The target is a plasmid pRiA4b Orf3-like domain-containing protein: MIYKIRIILDAKDDVFRDLEIEDSNTLEDLHNAITQAFGFLGSEMASFYTCDEDWNQDEEIALFDMSENGSDVKLMNEIFLEDILTEKTPKLIYVYDFFSMWTFFVELADIVDNEDGVTYPNVLFSFGELPDSPPEKNFESDNPEGENFDDNYTDDLGSYEDLDFDENWN

The starting design is a 67-residue minibinder: GWMIGMVTRMIRRLKEAGLVKGDIPELEDGLATLRYAREYAPLTPAERKRVNALIVYIRFLISRLRQ

Modelled complex:
Amino acid sequence: MIYKIRIILDAKDDVFRDLEIEDSNTLEDLHNAITQAFGFLGSEMASFYTCDEDWNQDEEIALFDMSENGSDVKLMNEIFLEDILTEKTPKLIYVYDFFSMWTFFVELADIVDNEDGVTYPNVLFSFGELPDSPPEKNFESDNPEGENFDDNYTDDLGSYEDLDFDENWN
Amino acid sequence: GWMIGMVTRMIRRLKEAGLVKGDIPELEDGLATLRYAREYAPLTPAERKRVNALIVYIRFLISRLRQ
Repeated sequence: MIYKIRIILDAKDDVFRDLEIEDSNTLEDLHNAITQAFGFLGSEMASFYTCDEDWNQDEEIALFDMSENGSDVKLMNEIFLEDILTEKTPKLIYVYDFFSMWTFFVELADIVDNEDGVTYPNVLFSFGELPDSPPEKNFESDNPEGENFDDNYTDDLGSYEDLDFDENWN
Repeated sequence: GWMIGMVTRMIRRLKEAGLVKGDIPELEDGLATLRYAREYAPLTPAERKRVNALIVYIRFLISRLRQ
């Protein structure tokens, strides 16, 4: 089966890619397809996160195990798409480059039969261009107080509903 | 807060200059600063997430530089 997946940049402007990929591929294969579709070099650290219907981040699935203890972090190359991305759980969050924190919403849009003569993965549709840098504002996946604020985290009190940001010091 | 900003500026400067193996000691200093902040500083949940992400990132950079 072929998964049709929409990859949407977490930004104000509409930037997305629609991909086709085999359900027997791994999350690492999907990571590589995403980096190619957006024109990243693919040389940075990346992770998928499981999430709920409201995009609340849960479990990390990493490209490399960079945990301090070398513990039981799940790896992208060990997880097949059909095991983690389903019609019941159609959403993942993808983060590329842990310094810049390019964040994408990943959604399974459709499941179709393989087409003869078609090479997978491929890009079905491409809309918008990446900005020069990731959005300075928030990451909805992690309580989006906008830690991508400028090089001075000293003060962003904004009118957010992030009340756990009760200190107005960065 | 200010520890996160200091390490972020250090990383940005090193990246703009082009990372080299000679930068590993400064990256390790940044890593130690973030570990100290994680253990002892009064971090918000968002700051804690950022510190954890930066720790992973610096460890990744050091690993890549040593290859």

The site consists mostly of target loops. Binder helix 3 lays Leu54, Val56 and Tyr57 against the target's Phe98–Phe99 pair, while Thr8 and Ile11 reach Phe99 from helix 1. Further along helix 3, Phe60 meets a patch around target Met45 and Met66. On helix 2, Arg35 and Arg38 form salt bridges with target Glu68.

Every structure and outcome here reflects a prediction model's view of the interface, and none is a laboratory measurement. Each step modifies the current lead, the best design so far.

## Step 1: Glu47Phe

The predicted interaction with the target suffers with Glu47Phe. Binder Glu47, on helix 3, has no steady target partner, yet the variant cannot be placed reliably. No lost contact explains this, though exposing a hydrophobic ring in place of a charge may be costly.

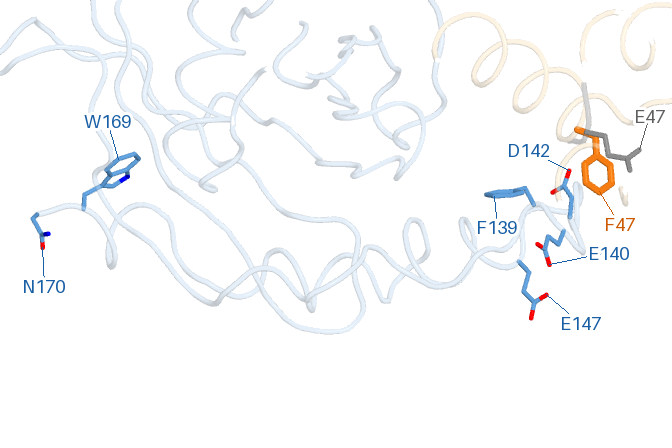
Glu47Phe, with the old side chain gray, the new one orange, and target residues including Phe139, Glu140 and Asp142 blue. The close-ups each come from a single predicted structure, whose polar contacts are dashed; some don't hold up in repeat predictions, and the text doesn't count them.

## Step 2: Arg38Leu

The binder with Arg38Leu is predicted to underperform the current lead by a wide margin. Leucine cannot keep this helix 2 position's salt bridge to target Glu68, and the binding arrangement becomes uncertain. The interface, at least as it stands here, may depend on that charge pair.

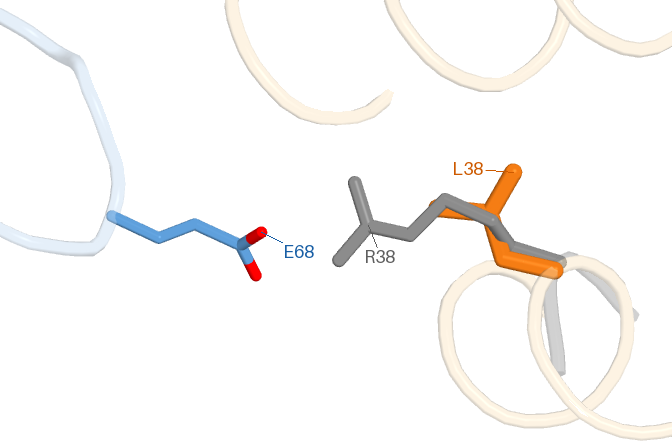
Arg38Leu overlaid on the earlier pose, beside target Glu68.

## Step 3: Gly5Phe + Ile11Asn

The model says Gly5Phe + Ile11Asn greatly weakens the interface. On helix 1, Gly5 has no steady contact, while Ile11 rests against target Phe99. The variant finds no dependable placement. Polar asparagine may suit that ring poorly, but the added bulk at position 5 could also be responsible.

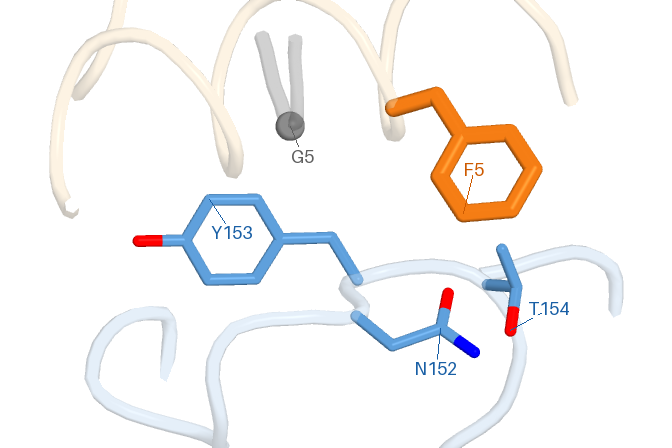
Gly5Phe overlaid on the earlier pose, with target Asn152, Tyr153 and Thr154.

## Step 4: Arg50Ile

The predicted affinity of the Arg50Ile variant comes out behind the current lead. Arg50, on helix 3, hydrogen-bonds to the backbone of target Phe98 and Phe99. Isoleucine's side chain cannot donate such bonds, which may be why the model loses confidence in the complex.

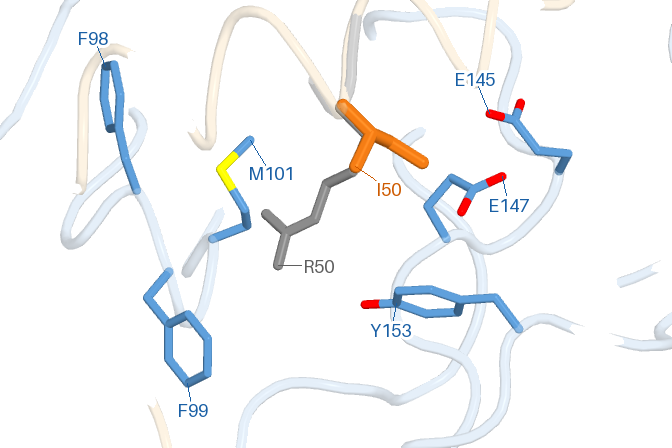
Arg50Ile overlaid on the earlier pose, with target residues including Phe98, Phe99 and Met101.

## Step 5: Lys49Thr + Arg50Val

The modelled interaction suffers badly with Lys49Thr + Arg50Val. Binder Lys49 only grazes target Ser141 and Asp142, but Arg50's hydrogen-bonding group is removed again, and no clear pose emerges. Both new residues are also beta-branched, which helices tend to disfavor. Their effects cannot be separated.

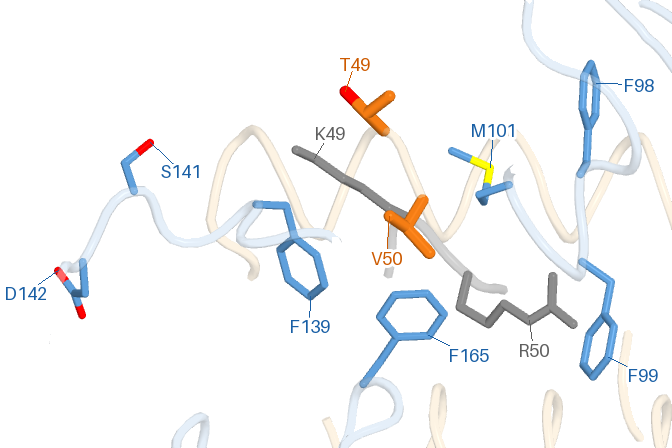
Lys49Thr + Arg50Val, with target residues including Phe98, Phe99, Ser141 and Asp142.

## Step 6: Arg12Tyr

The Arg12Tyr binder is expected to underperform the current lead. Arg12, on helix 1, merely brushes target Phe99, yet tyrosine leaves the binder's placement in doubt. So faint a contact does not explain the loss.

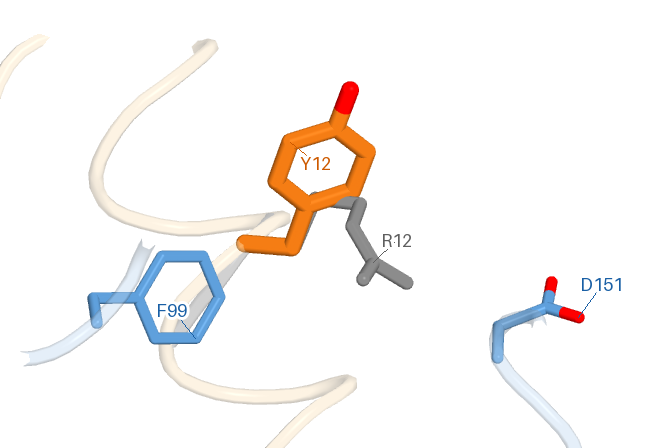
Arg12Tyr overlaid on the earlier pose, with target Phe99 and Asp151.

## Step 7: Pro42Asp

The model says Pro42Asp strengthens the interface, and this variant becomes the current lead. Position 42 lies in the binder loop before helix 3, and neither residue steadily touches the target. The pose shifts, so the benefit may be indirect: releasing proline's backbone constraint could let the helices settle differently.

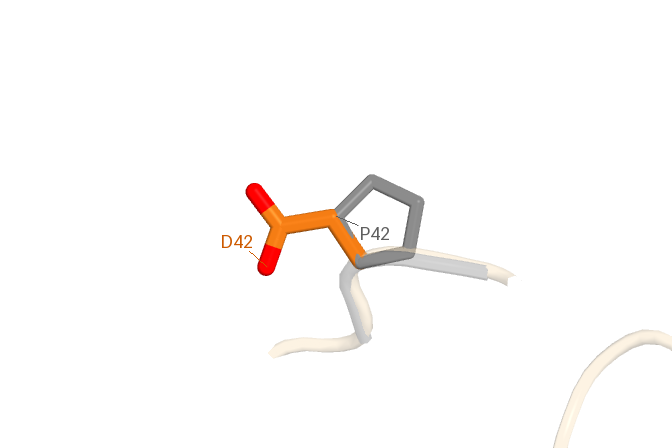
Pro42Asp, with the old binder overlaid on the new pose and no target residue close enough to draw.

## Step 8: Tyr57Phe

The computed affinity of the Tyr57Phe variant comes out far behind the current lead. Tyr57, on helix 3, lies against target Phe98 and Phe99. Phenylalanine keeps the ring, yet no reliable pose survives. The hydroxyl therefore seems important, although the contacts do not show why.

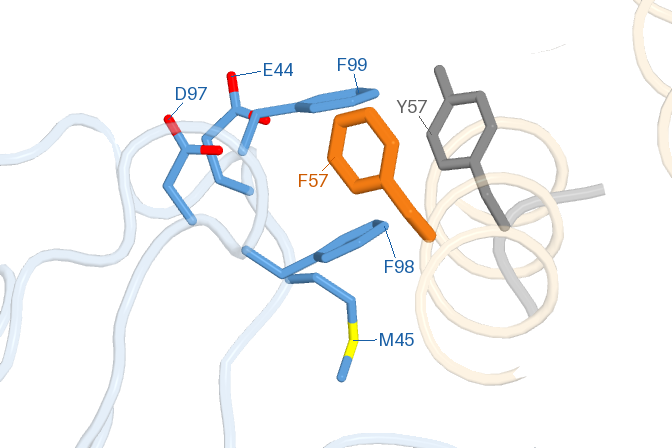
Tyr57Phe, with target Glu44, Met45, Asp97, Phe98 and Phe99.

## Step 9: Phe60Val

The predicted interaction suffers with Phe60Val. Binder Phe60 spans target Glu44, Met45, Phe64 and Met66, whereas valine, in a shifted pose, reaches only Met45. A small side chain apparently covers too little of this broad patch.

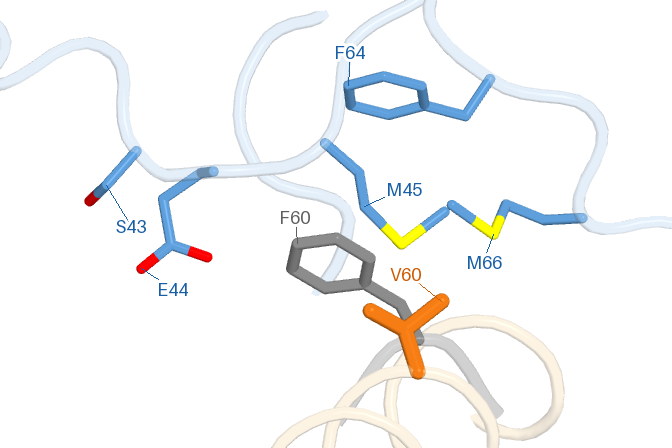
Phe60Val, with target Ser43, Glu44, Met45, Phe64 and Met66.

## Step 10: Thr44His

The binder with Thr44His is predicted to roughly match the current lead, and is not kept. The pose moves, but neither residue at this binder loop position holds a target contact, consistent with the neutral result.

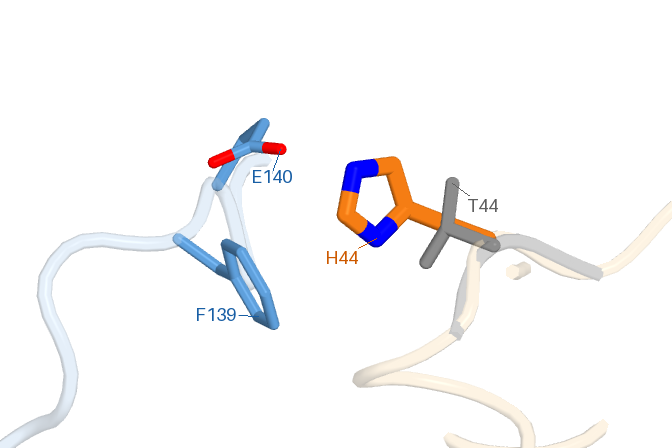
Thr44His, with the old binder overlaid on the new pose, near target Phe139 and Glu140.

## Step 11: Lys49His + Tyr57Ile

According to the model, Lys49His + Tyr57Ile sharply weakens the interface. Binder Lys49 only skims target Gln57, Asp155 and Asp156, while Tyr57 leans on target Phe98 and Phe99. The variant has no trustworthy placement. Step 8 makes losing tyrosine the likelier cause, without clearing histidine.

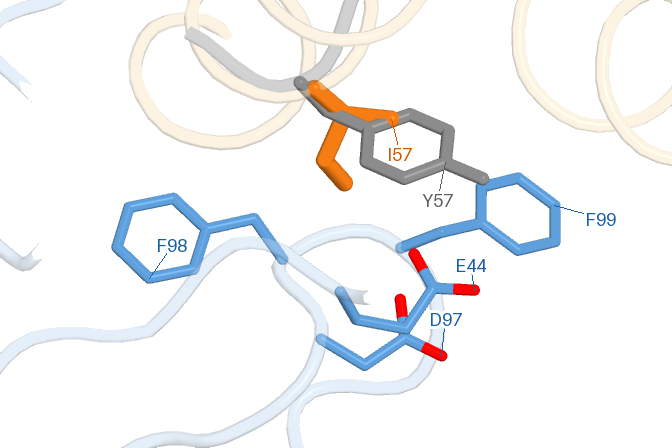
Tyr57Ile overlaid on the earlier pose, with target Glu44, Asp97, Phe98 and Phe99.

## Step 12: Ala53Phe + Phe60Trp

The predicted affinity of Ala53Phe + Phe60Trp comes out ahead, and both replacements join Pro42Asp in the current lead. On helix 3, Ala53 touches only target Met101. Phenylalanine keeps that contact and extends to the target's Phe98 and its strand residues Tyr49 and Val95.

Binder Trp60 retains target Glu44, Met45 and Met66, trading Phe64 for Ser43. As the pose shifts, binder Arg50 also meets target Met101. Larger rings plausibly fill the site better, but this step cannot apportion the credit.

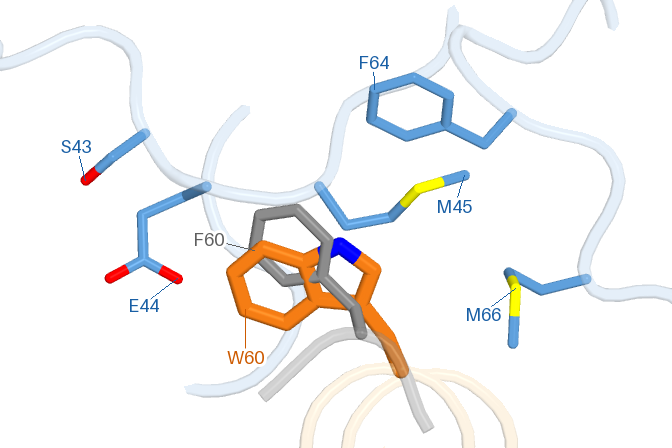
Phe60Trp, with target Ser43, Glu44, Met45, Phe64 and Met66.

## Step 13: Lys49Tyr

The modelled interaction benefits greatly from Lys49Tyr, which is carried forward. Binder Lys49 makes only glancing contact with target Met101 and Asn138. Tyrosine hydrogen-bonds to target Gln57 and nestles against Gln57, Met101 and Tyr153. The pose adjusts, bringing binder Val56 onto target Met45. A ring with a polar tip seems well suited to this partly polar, partly hydrophobic surface.

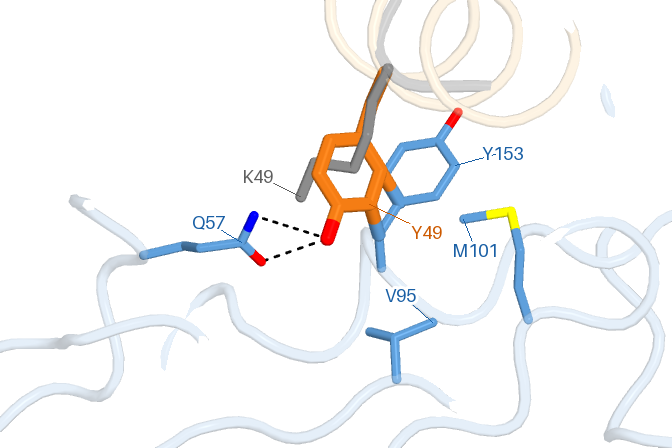
Lys49Tyr, with the old binder overlaid on the new pose, among target Gln57, Val95, Met101 and Tyr153.

## Step 14: Arg38Met

The Arg38Met binder is expected to perform about as well as the current lead, which stays unchanged. Its salt bridge from position 38 to target Glu68 disappears, while a shift brings binder Arg12 onto target Phe99 and binder Val56 onto target Met66. Compare step 2: the remodelled helix 3 may make the bridge dispensable, or flexible methionine may fit better than leucine.

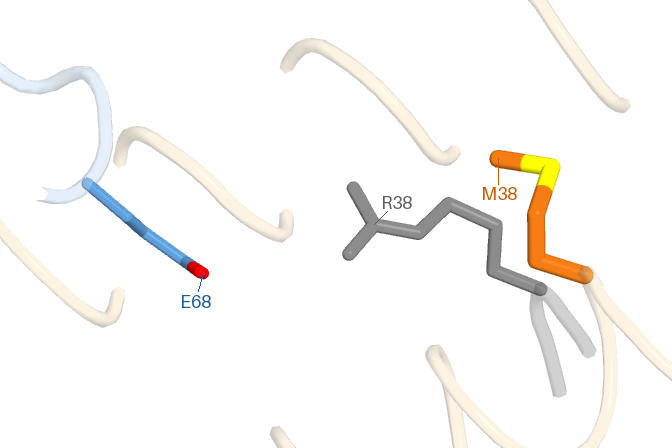
Arg38Met beside target Glu68.

## Step 15: Gly5Ile + Glu47Ile

The model says Gly5Ile + Glu47Ile severely weakens the interface. Neither isoleucine steadily contacts the target, and binder Glu47's light touch on target Phe139 is gone. In the shifted pose, binder Ile4 and Tyr49 lose their packing against target Phe139 and Gln57, respectively. Binder Lys15 gains a salt bridge to target Glu44, and binder Arg64 a hydrogen bond to the target's Ser43 backbone, but these apparently cannot compensate. Either replacement could be responsible.

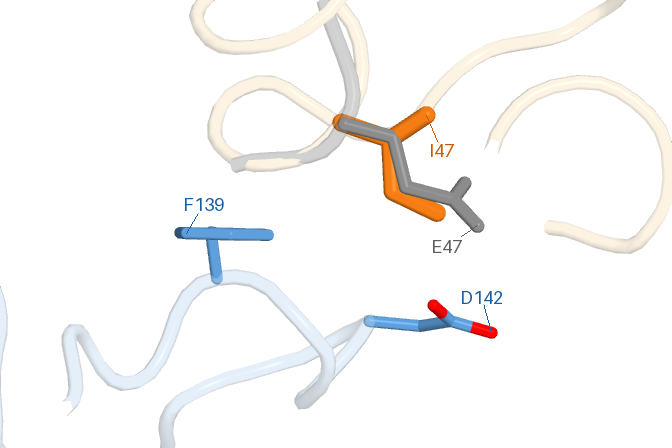
Glu47Ile, with the old binder overlaid on the new pose, near target Phe139 and Asp142.

## Step 16: Tyr57Gly + Arg59Ala

The computed affinity of Tyr57Gly + Arg59Ala falls far behind the current lead. Helix 3 loses the ring that meets target Phe98 and Phe99, along with the arginine that bonds to the target's Met66 backbone and lies along Met66 and Glu68. The model cannot settle on a pose. Either loss might suffice, and glycine may also loosen the helix.

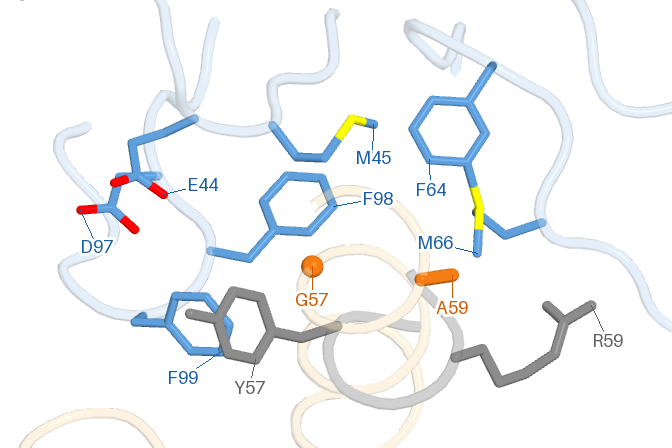
Tyr57Gly + Arg59Ala, with target residues including Met66, Phe98 and Phe99.

## Step 17: Arg9Met

The predicted interaction is essentially unaffected by Arg9Met, and the replacement is not retained. Although the pose shifts, neither side chain at this helix 1 position steadily engages the target, so its charge seems to matter little.

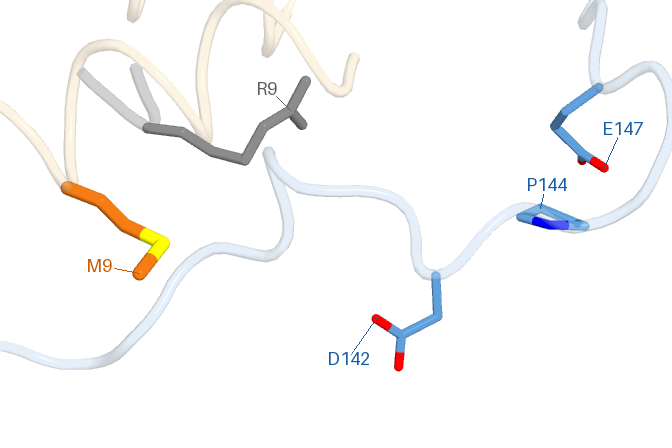
Arg9Met, with target Asp142, Pro144 and Glu147.

## Step 18: Gly1Asn + Arg59Lys

The binder with Gly1Asn + Arg59Lys is predicted to underperform the current lead. In a shifted pose, the binder's N-terminal Asn1 gains a backbone-to-backbone hydrogen bond with target Phe139, which binder Ala46 now touches too. Binder Lys59, however, scarcely reaches target Met66 and Glu68 and loses arginine's hydrogen bond to the Met66 backbone. Lysine's shorter reach may be the cause, though it is not tested alone.

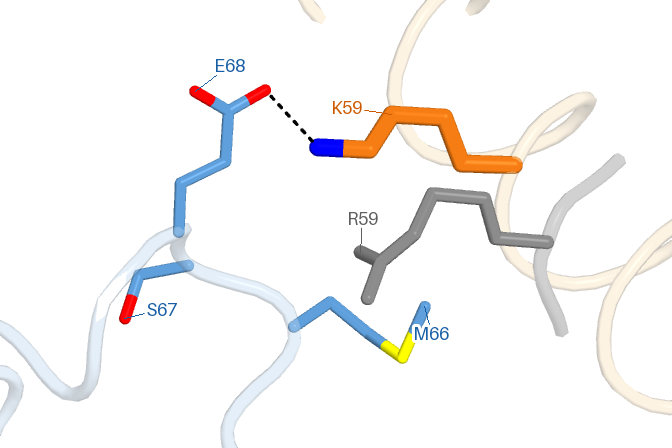
Arg59Lys, with target Met66, Ser67 and Glu68.

## Step 19: Phe53Met

The model says Phe53Met greatly weakens the interface. Methionine keeps target Phe98 and Met101 but misses the target's Tyr49 and Val95, and binder Val56 leaves target Met45 as the pose moves. This single replacement suggests that the ring's breadth and rigidity matter, beyond hydrophobicity alone.

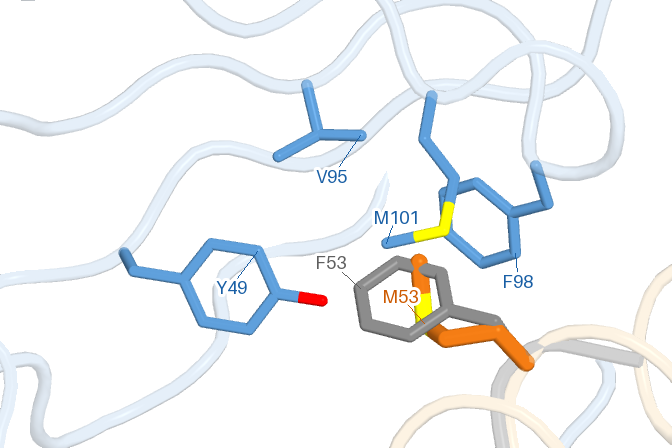
Phe53Met, with target Tyr49, Val95, Phe98 and Met101.

## What this target wants

The best design carries Pro42Asp + Lys49Tyr + Ala53Phe + Phe60Trp: GWMIGMVTRMIRRLKEAGLVKGDIPELEDGLATLRYAREYADLTPAERYRVNFLIVYIRWLISRLRQ

Its interface is modelled with confidence, and it is predicted to bind far better than the starting design.

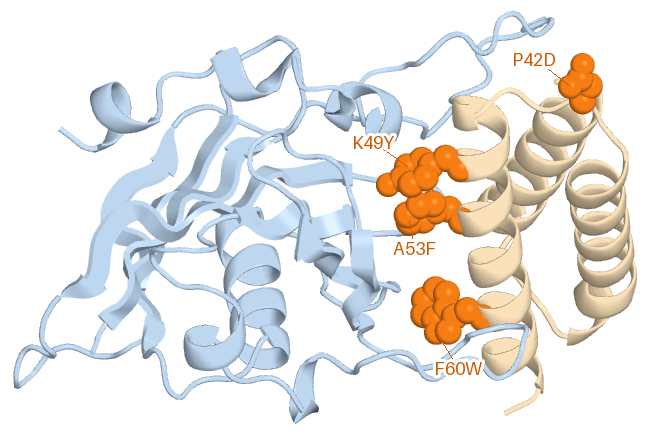
The whole final complex, with the target pale blue, the binder pale orange, and side chains that differ from the start as orange spheres.

The predictions favor an aromatic face on binder helix 3. Position 49 does best with tyrosine, which offers target Gln57 a hydrogen bond and target Met101 and Tyr153 a ring. Position 53 favors phenylalanine, reaching target Tyr49 and Val95. Position 57 favors tyrosine, hydroxyl included, against target Phe98 and Phe99. Position 60 suits a large ring over target Met45 and Met66, though tryptophan's advantage over phenylalanine is never isolated.

Around this face, the predictions favor keeping binder Arg50 and probably Arg59, which hydrogen-bond to the target's backbone. Binder Thr8, Ile11 and Leu54 complete the cover of target Phe99. Binder Arg35 and Arg38 pair with target Glu68, although the best design tolerates methionine at 38. Away from the contacts, aspartate is preferred to proline at binder position 42.

The predictions argue against shrinking the helix 3 rings or exchanging Arg50 for a branched hydrophobic residue. They also discourage treating positions with little contact as free: the replacements at binder positions 9 and 44 are tolerated, but every variant with an aromatic or branched hydrophobic residue at 5, 12 or 47 is predicted to bind less well.